# Side-chain swaps in a minibinder against SlyA

The target was the transcriptional regulator SlyA from Rhodobacterales: MTPHQPDPHHILKSIAQLSRALRKVYDIRARDYGLSLARLEALLTISANEGLTQTDLADRLQIEAPTLNRTLDGLARDGFVERRPDPEDRRLRRVVLTDHARAEAGALFRFSETLRAELLAGIPTEELDAAEDTISRIFANLERLSFAEEAPDEQP

The starting binder had 85 residues: MRRLDDAAELNRALAVLIFQELFEVFYEFDRIAAERGHADEFRRFKSRAVGVFLRYRRRGLNMLLYYLYFRRRLRDFLRRYLGIR

The predicted pose of the binder on its target:
Amino acid sequence: MTPHQPDPHHILKSIAQLSRALRKVYDIRARDYGLSLARLEALLTISANEGLTQTDLADRLQIEAPTLNRTLDGLARDGFVERRPDPEDRRLRRVVLTDHARAEAGALFRFSETLRAELLAGIPTEELDAAEDTISRIFANLERLSFAEEAPDEQP
Amino acid sequence: MRRLDDAAELNRALAVLIFQELFEVFYEFDRIAAERGHADEFRRFKSRAVGVFLRYRRRGLNMLLYYLYFRRRLRDFLRRYLGIR
């Protein structure tokens, strides 16, 4: 232990380590369902835009139709999505979440709430508020350094 | 900015955490927005948030910037349509 001021890089390393540890907790849950990052992105896109045609979905994901078909086949086999004929054009397929997928989203939400409560247990509110403020200030400093470019919210 | 294995790994880890937060927000506010008569507005919010997320993922952009963008967009939606401050 040194008698000098603590190394400020220590807190940034701790934040990175915590982020990686939290990711591993959630990856264990995703692994049970065989969810790759590609499948997670597809599920996210479907959940935000239920009833997209397969053509629209492939376009938003920026993948070719055969790749999308393989991804959707896996998700359908695992019970997360269904393909339904478009009422106006039966050559089109519209993709929707199943009740199973919605139940798993609810379970994930409750898991996340329980995890947060356990992780924050015993930490006084004023300490959590101070930590949040510090982290927010670090984000602001980071944004000013290498990312002084236009924010996504102001896209042309 | 340089392409390092550590930087790419961190960016991927952030993407996974942000993905989880998007699902949680969508799950929590879908019913609330519908009950308040703003289901269409929330659907458009979700669609935009995911579209930008996918762009950042494909282009390898900084997921911290996406997170700041998403948090501001969410706050603006909650304030404007749900009266949450």
């Amino acid at each position: 232990m040194t008698p000098h001021q603590p190394d400020p890089h220590h807190i940034l390393k701790s934040i990175a380590q915590l982020s990686r540890a939290l990711r591993k907790v959630y990856d264990i849950r995703a692994r049970d369902y065989g969810l790759s990052l590609a499948r997670l992105e597809a599920l996210l896109t479907i959940s935000a835009n239920e009833g997209l045609t397969q053509t629209d979905l492939a376009d938003r994901l920026q993948i070719e139709a055969p790749t999308l078909n393989r991804t959707l086949d896996g998700l359908a086999r695992d019970g997360f999505v269904e393909r339904r004929p478009d009422p106006e054009d039966r050559r089109l397929r519209r993709v929707v979440l199943t009740d199973h997928a919605r139940a798993e989203a609810g379970a994930l939400f409750r898991f996340s709430e329980t995890l947060r409560a356990e992780l924050l247990a015993g930490i006084p509110t004023e300490e959590l508020d101070a930590a949040e403020d510090t982290i927010s200030r670090i984000f602001a400093n980071l944004e000013r350094l290498s990312f002084a470019e236009e924010a996504p919210d102001e896209q042309p | 900015m340089r392409r390092l294995d550590d930087a790419a790994e961190l960016n991927r880890a952030l993407a996974v955490l942000i993905f989880q937060e998007l699902f949680e927000v969508f799950y929590e506010f879908d019913r609330i927005a519908a009950e308040r008569g703003h289901a269409d507005e929330f659907r458009r919010f979700k669609s935009r948030a995911v579209g930008v997320f996918l762009r950042y993922r494909r282009r390898g952009l900084n997921m911290l910037l996406y997170y700041l963008y998403f948090r501001r967009r969410l706050r603006d939606f909650l304030r404007r349509y749900l009266g949450i401050r």

The site was mostly helical. Binder helix 1 lay against target L40, L44, Y26, L108 and F109, reaching R23 and R116. Helix 2 covered target E41, A48 and R60, and helix 3 met target F139, L142 and E143.

All structures and effects described here are predictions from a structural model, plausible but never measured. Each candidate was made from the working design, the best one up to that point.

## R48L and R58D

In binder helix 2, R48 hydrogen-bonded to target Q155, and R58 rested on target Q62. With both swaps, predicted binding weakened sharply. No reliable pose emerged, and neither swap could be blamed alone.

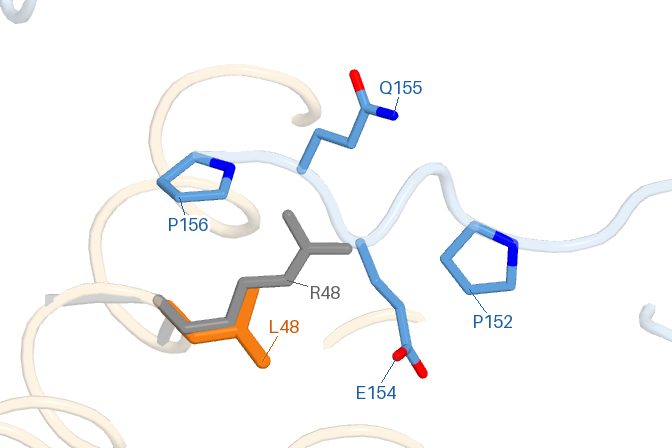
R48L is shown near target P152, E154, Q155 and P156, with the old side chain gray, the new one orange and target residues blue. In every panel, a dashed line is a polar contact in that particular model; the text follows the consensus of the predictions, so the two can differ.

## V16L

Binder V16, in helix 1, lay against target R23. In the V16L variant, modelled recognition was about equal to that of the working design, so valine stayed. Leucine only grazed target D27, L37 and L40, apparently gaining little from its length.

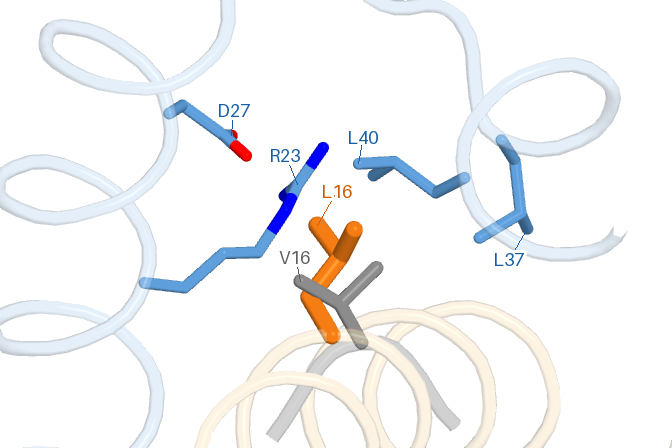
V16L is shown with target R23, D27, L37 and L40.

## R48K

This swap kept the positive charge of binder R48, the partner of target Q155. It was expected to leave affinity roughly intact and was not adopted. Lysine merely brushed target D153 and Q155, suggesting that arginine's hydrogen bond was dispensable.

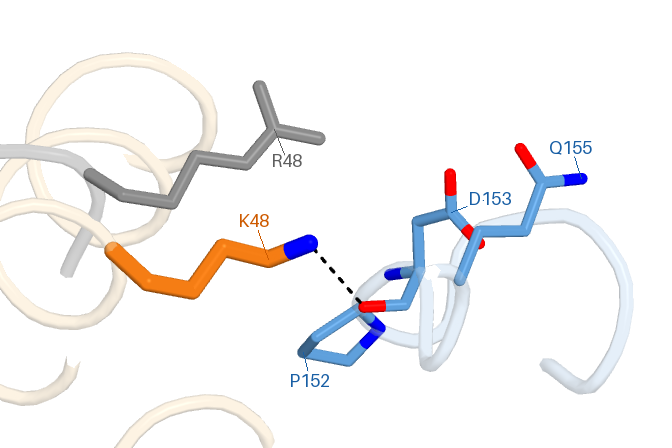
R48K is shown with target P152, D153 and Q155.

## R57I

Binder R57, in helix 2, formed a salt bridge with target E41. In the computational screen, R57I was predicted to weaken binding and was dropped. The complex could not be modelled with confidence, but isoleucine cannot pair with a carboxylate, a likely cost.

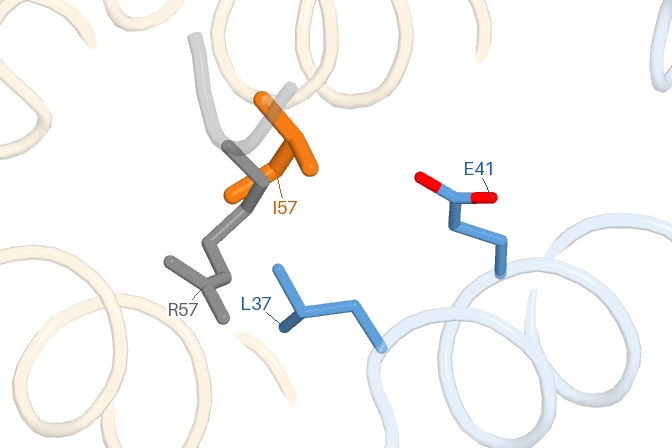
R57I is shown with target L37 and E41.

## R43Y

Binder R43, in helix 2, scarcely reached target A48. Introduced into the working design, R43Y produced a predicted loss in binding and was set aside. The pose was uncertain, and so faint an original contact did not explain the loss.

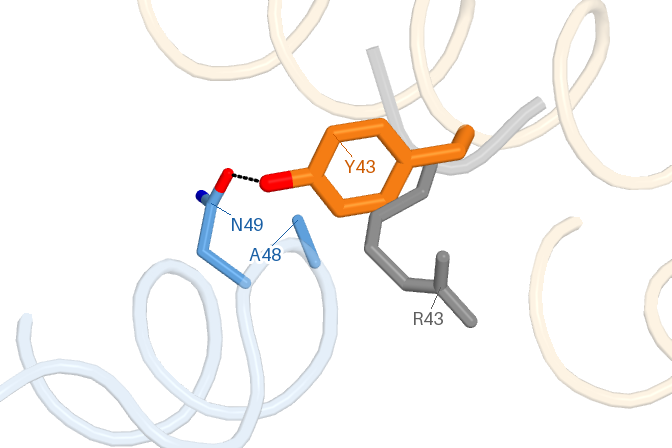
R43Y is shown with target A48 and N49.

## K46I

Binder K46, in helix 2, leaned on target A48. With K46I, computed binding weakened greatly, so lysine stayed. No dependable pose was found, though a short, branched side chain may have lacked the reach or charge suited to this spot.

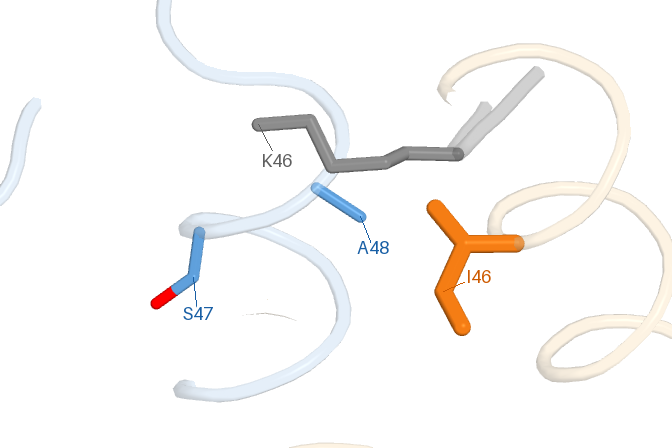
K46I is shown with target S47 and A48.

## E24D

Binder E24, in helix 1, packed against target F109 and S112, hydrogen-bonded to S112 and formed a salt bridge with R116. In the E24D variant, predicted recognition was about the same, and glutamate was retained. Aspartate kept both polar links and the F109 contact, suggesting that the carboxylate mattered more than chain length.

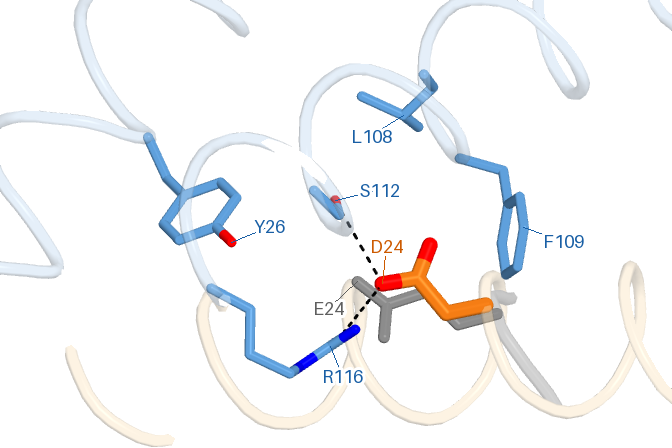
E24D is shown with target F109, S112 and R116.

## V50F

Binder V50, in helix 2, nestled among target L44, T45 and A48. V50F was expected to lower affinity severely and was discarded. There was no trustworthy pose, but the ring was probably too large for the space valine filled.

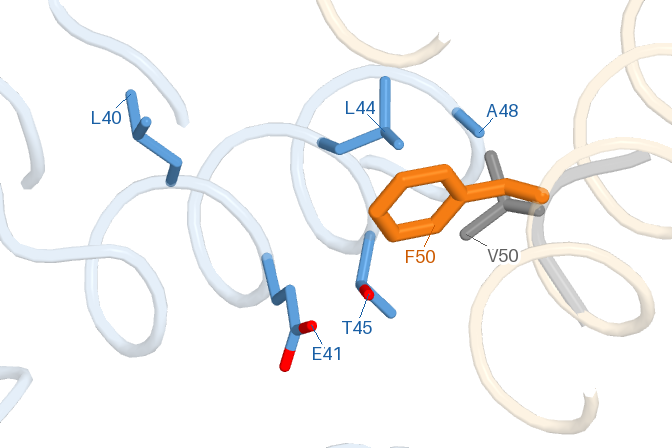
V50F is laid onto the earlier design's pose, beside target L44, T45 and A48.

## G51D

Binder G51, in helix 2, had no consistent contact with the target. The screen predicted that G51D would strengthen binding, and this candidate became the working design. Aspartate formed a salt bridge with target R60, which probably outweighed the loss of binder Y56's contact with target P152.

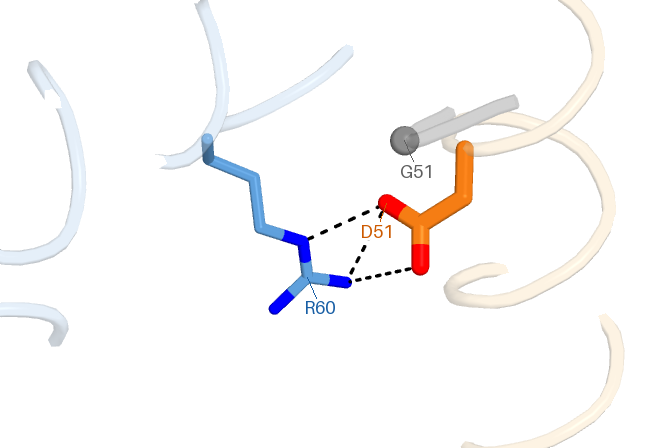
G51D is shown with target R60.

## F26L and R72N

Binder F26, in helix 1, pressed on target L44, while binder R72, in helix 3, had no steady partner in the working design. Together the swaps produced a large predicted loss in binding, and neither was kept. L26 only skimmed target L44 and S47, and N72 found no partner. Thinner hydrophobic packing was a plausible cause, although the swaps were not separated.

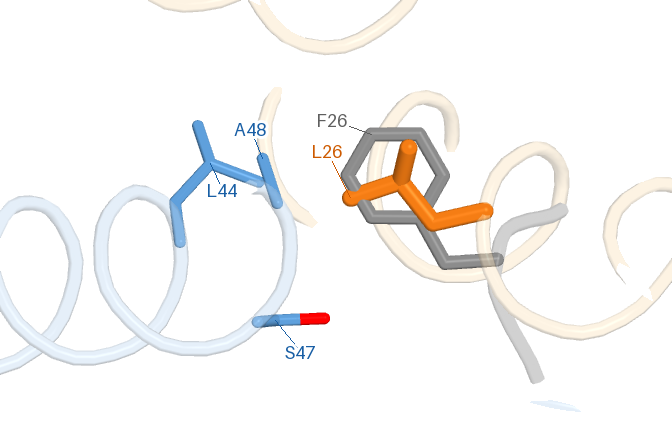
F26L is shown with target L44, S47 and A48.

## Q20M

Binder Q20, in helix 1, lay against target Y26 and L108 and hydrogen-bonded to the Y26 backbone. With Q20M, predicted binding improved, and the swap was carried forward. Methionine gave up the hydrogen bond but kept both neighbours, whose aromatic and aliphatic surfaces probably suited a nonpolar side chain better. Contacts also shifted elsewhere: binder L10 met target A16, binder F53 left target L44, and binder R12 came close to the like-charged target R23.

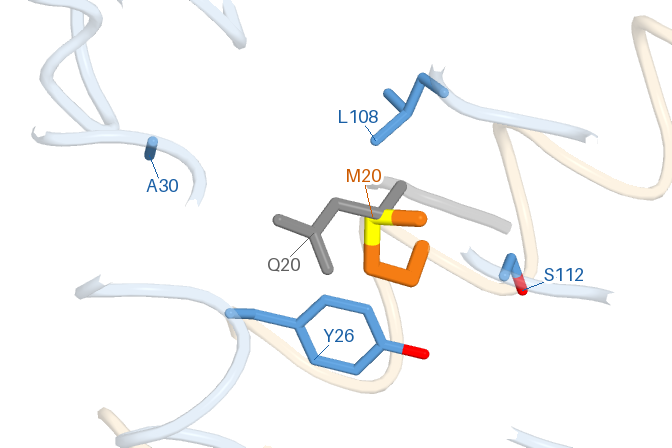
Q20M is shown with target Y26, A30, L108 and S112.

## L10W

Binder L10, in helix 1, sat on target A16 and R20. In the L10W variant, modelled recognition was poorer than in the working design, so leucine stayed. Tryptophan kept those contacts and added target R23, but binder E9 and A13 lost their packing against target R20. The bulky ring may have displaced its neighbours.

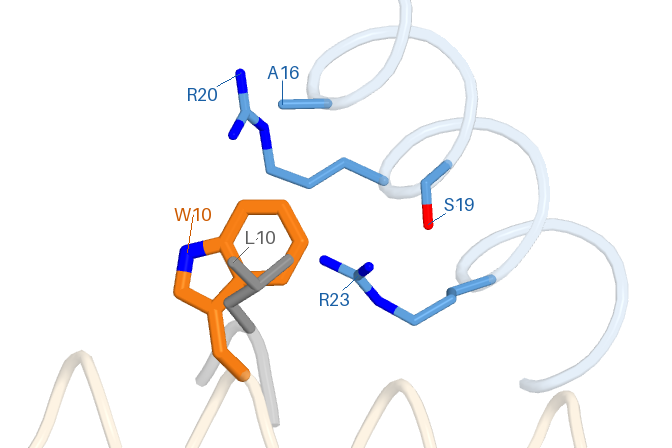
L10W is shown with target A16, S19, R20 and R23.

## F23L

Binder F23, in helix 1, now spanned target A105, L108 and F109. F23L was expected to lower affinity and was not kept. Leucine reached only L108, suggesting that this hydrophobic patch needed the breadth of the ring.

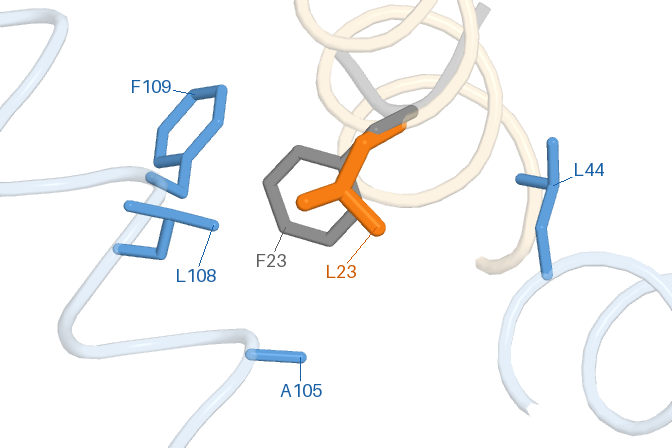
F23L is shown with target L44, A105, L108 and F109.

## R43Q

Binder R43 still only grazed target A48. The screen predicted weaker binding for R43Q, so arginine remained. Glutamine gained a hydrogen bond to the target A48 backbone, while binder F23 lost contact with target L108 and F109. Since tyrosine and glutamine both fared worse here, the positive charge may have helped indirectly.

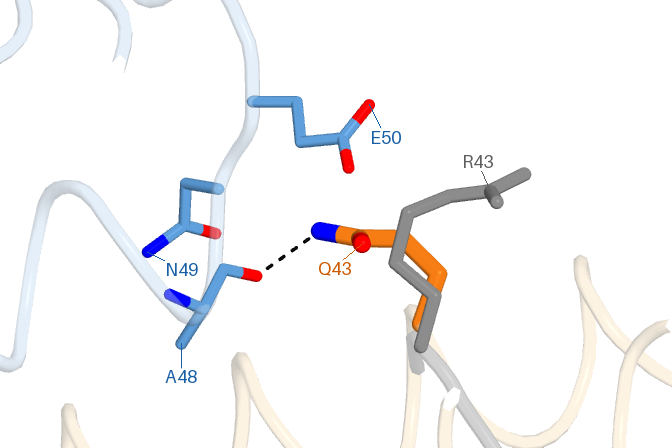
R43Q is shown with target A48, N49 and E50.

## Y27L and K46R

Binder Y27, in helix 1, covered target A105, G106 and F109, and binder K46 rested on target A48. Introduced into the working design, the pair produced a steep loss in computed binding and was dropped. L27 only brushed target A105 and G106, whereas R46 kept target A48 and hydrogen-bonded to the backbone of target S47. Losing the aromatic cover seemed the likelier cause, but neither swap was tested alone.

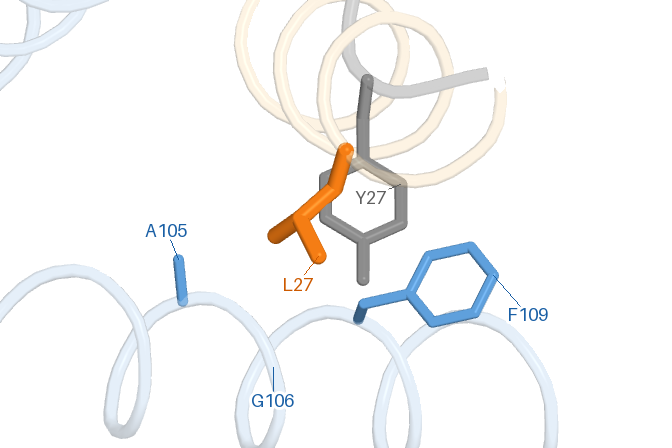
Y27L is shown with target A105, G106 and F109.

## R12L and L14F

In binder helix 1, R12 sat near the positive charge of target R23, and L14 scarcely reached target S19. With both swaps, predicted binding improved, and both were kept. L12 packed against target R23, while binder F14 and A13 settled on target S19. Relief of charge repulsion and fuller packing could each have contributed, and their shares remained unknown.

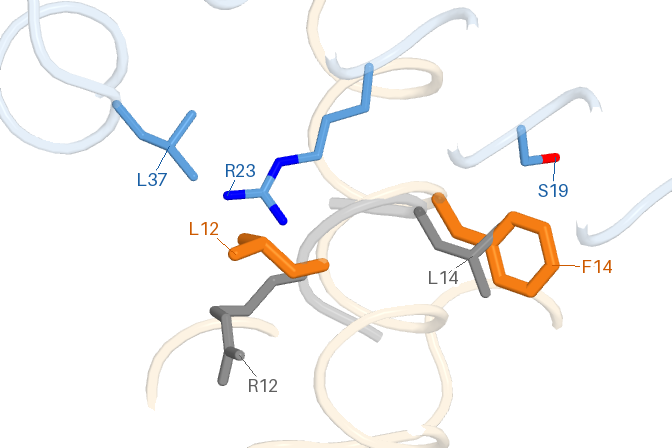
R12L and L14F are shown with target S19, R23 and L37.

## The final design

The best design carried R12L, L14F, Q20M and G51D, and was predicted to bind far better than the start: MRRLDDAAELNLAFAVLIFMELFEVFYEFDRIAAERGHADEFRRFKSRAVDVFLRYRRRGLNMLLYYLYFRRRLRDFLRRYLGIR

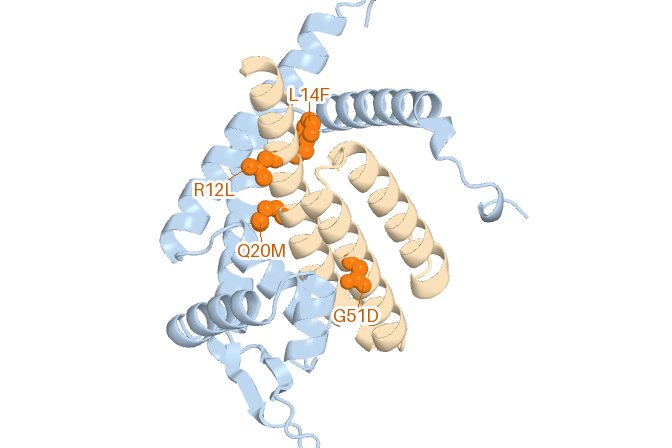
The final complex is shown with the target pale blue, the binder pale orange and the side chains that differ from the start as orange spheres.

## What SlyA wanted from a binder

The predictions favored a largely hydrophobic face on binder helix 1. Methionine at 20 suited target Y26 and L108, and phenylalanine at 23 suited the patch around target F109. Paired swaps suggested, less firmly, keeping aromatic rings at binder 26 and 27, with leucine at 12 and phenylalanine at 14.

They also favored complementary charges: an acid of either length at binder 24 for target R116, aspartate at binder 51 for target R60, and arginine at binder 57 for target E41. Binder R43 and K46 were best left basic, while position 16 tolerated leucine and 48 tolerated lysine.

The changes to avoid were large rings in place of binder L10 or V50, trimming the interface aromatics to leucine, and stripping positive charges from helix 2.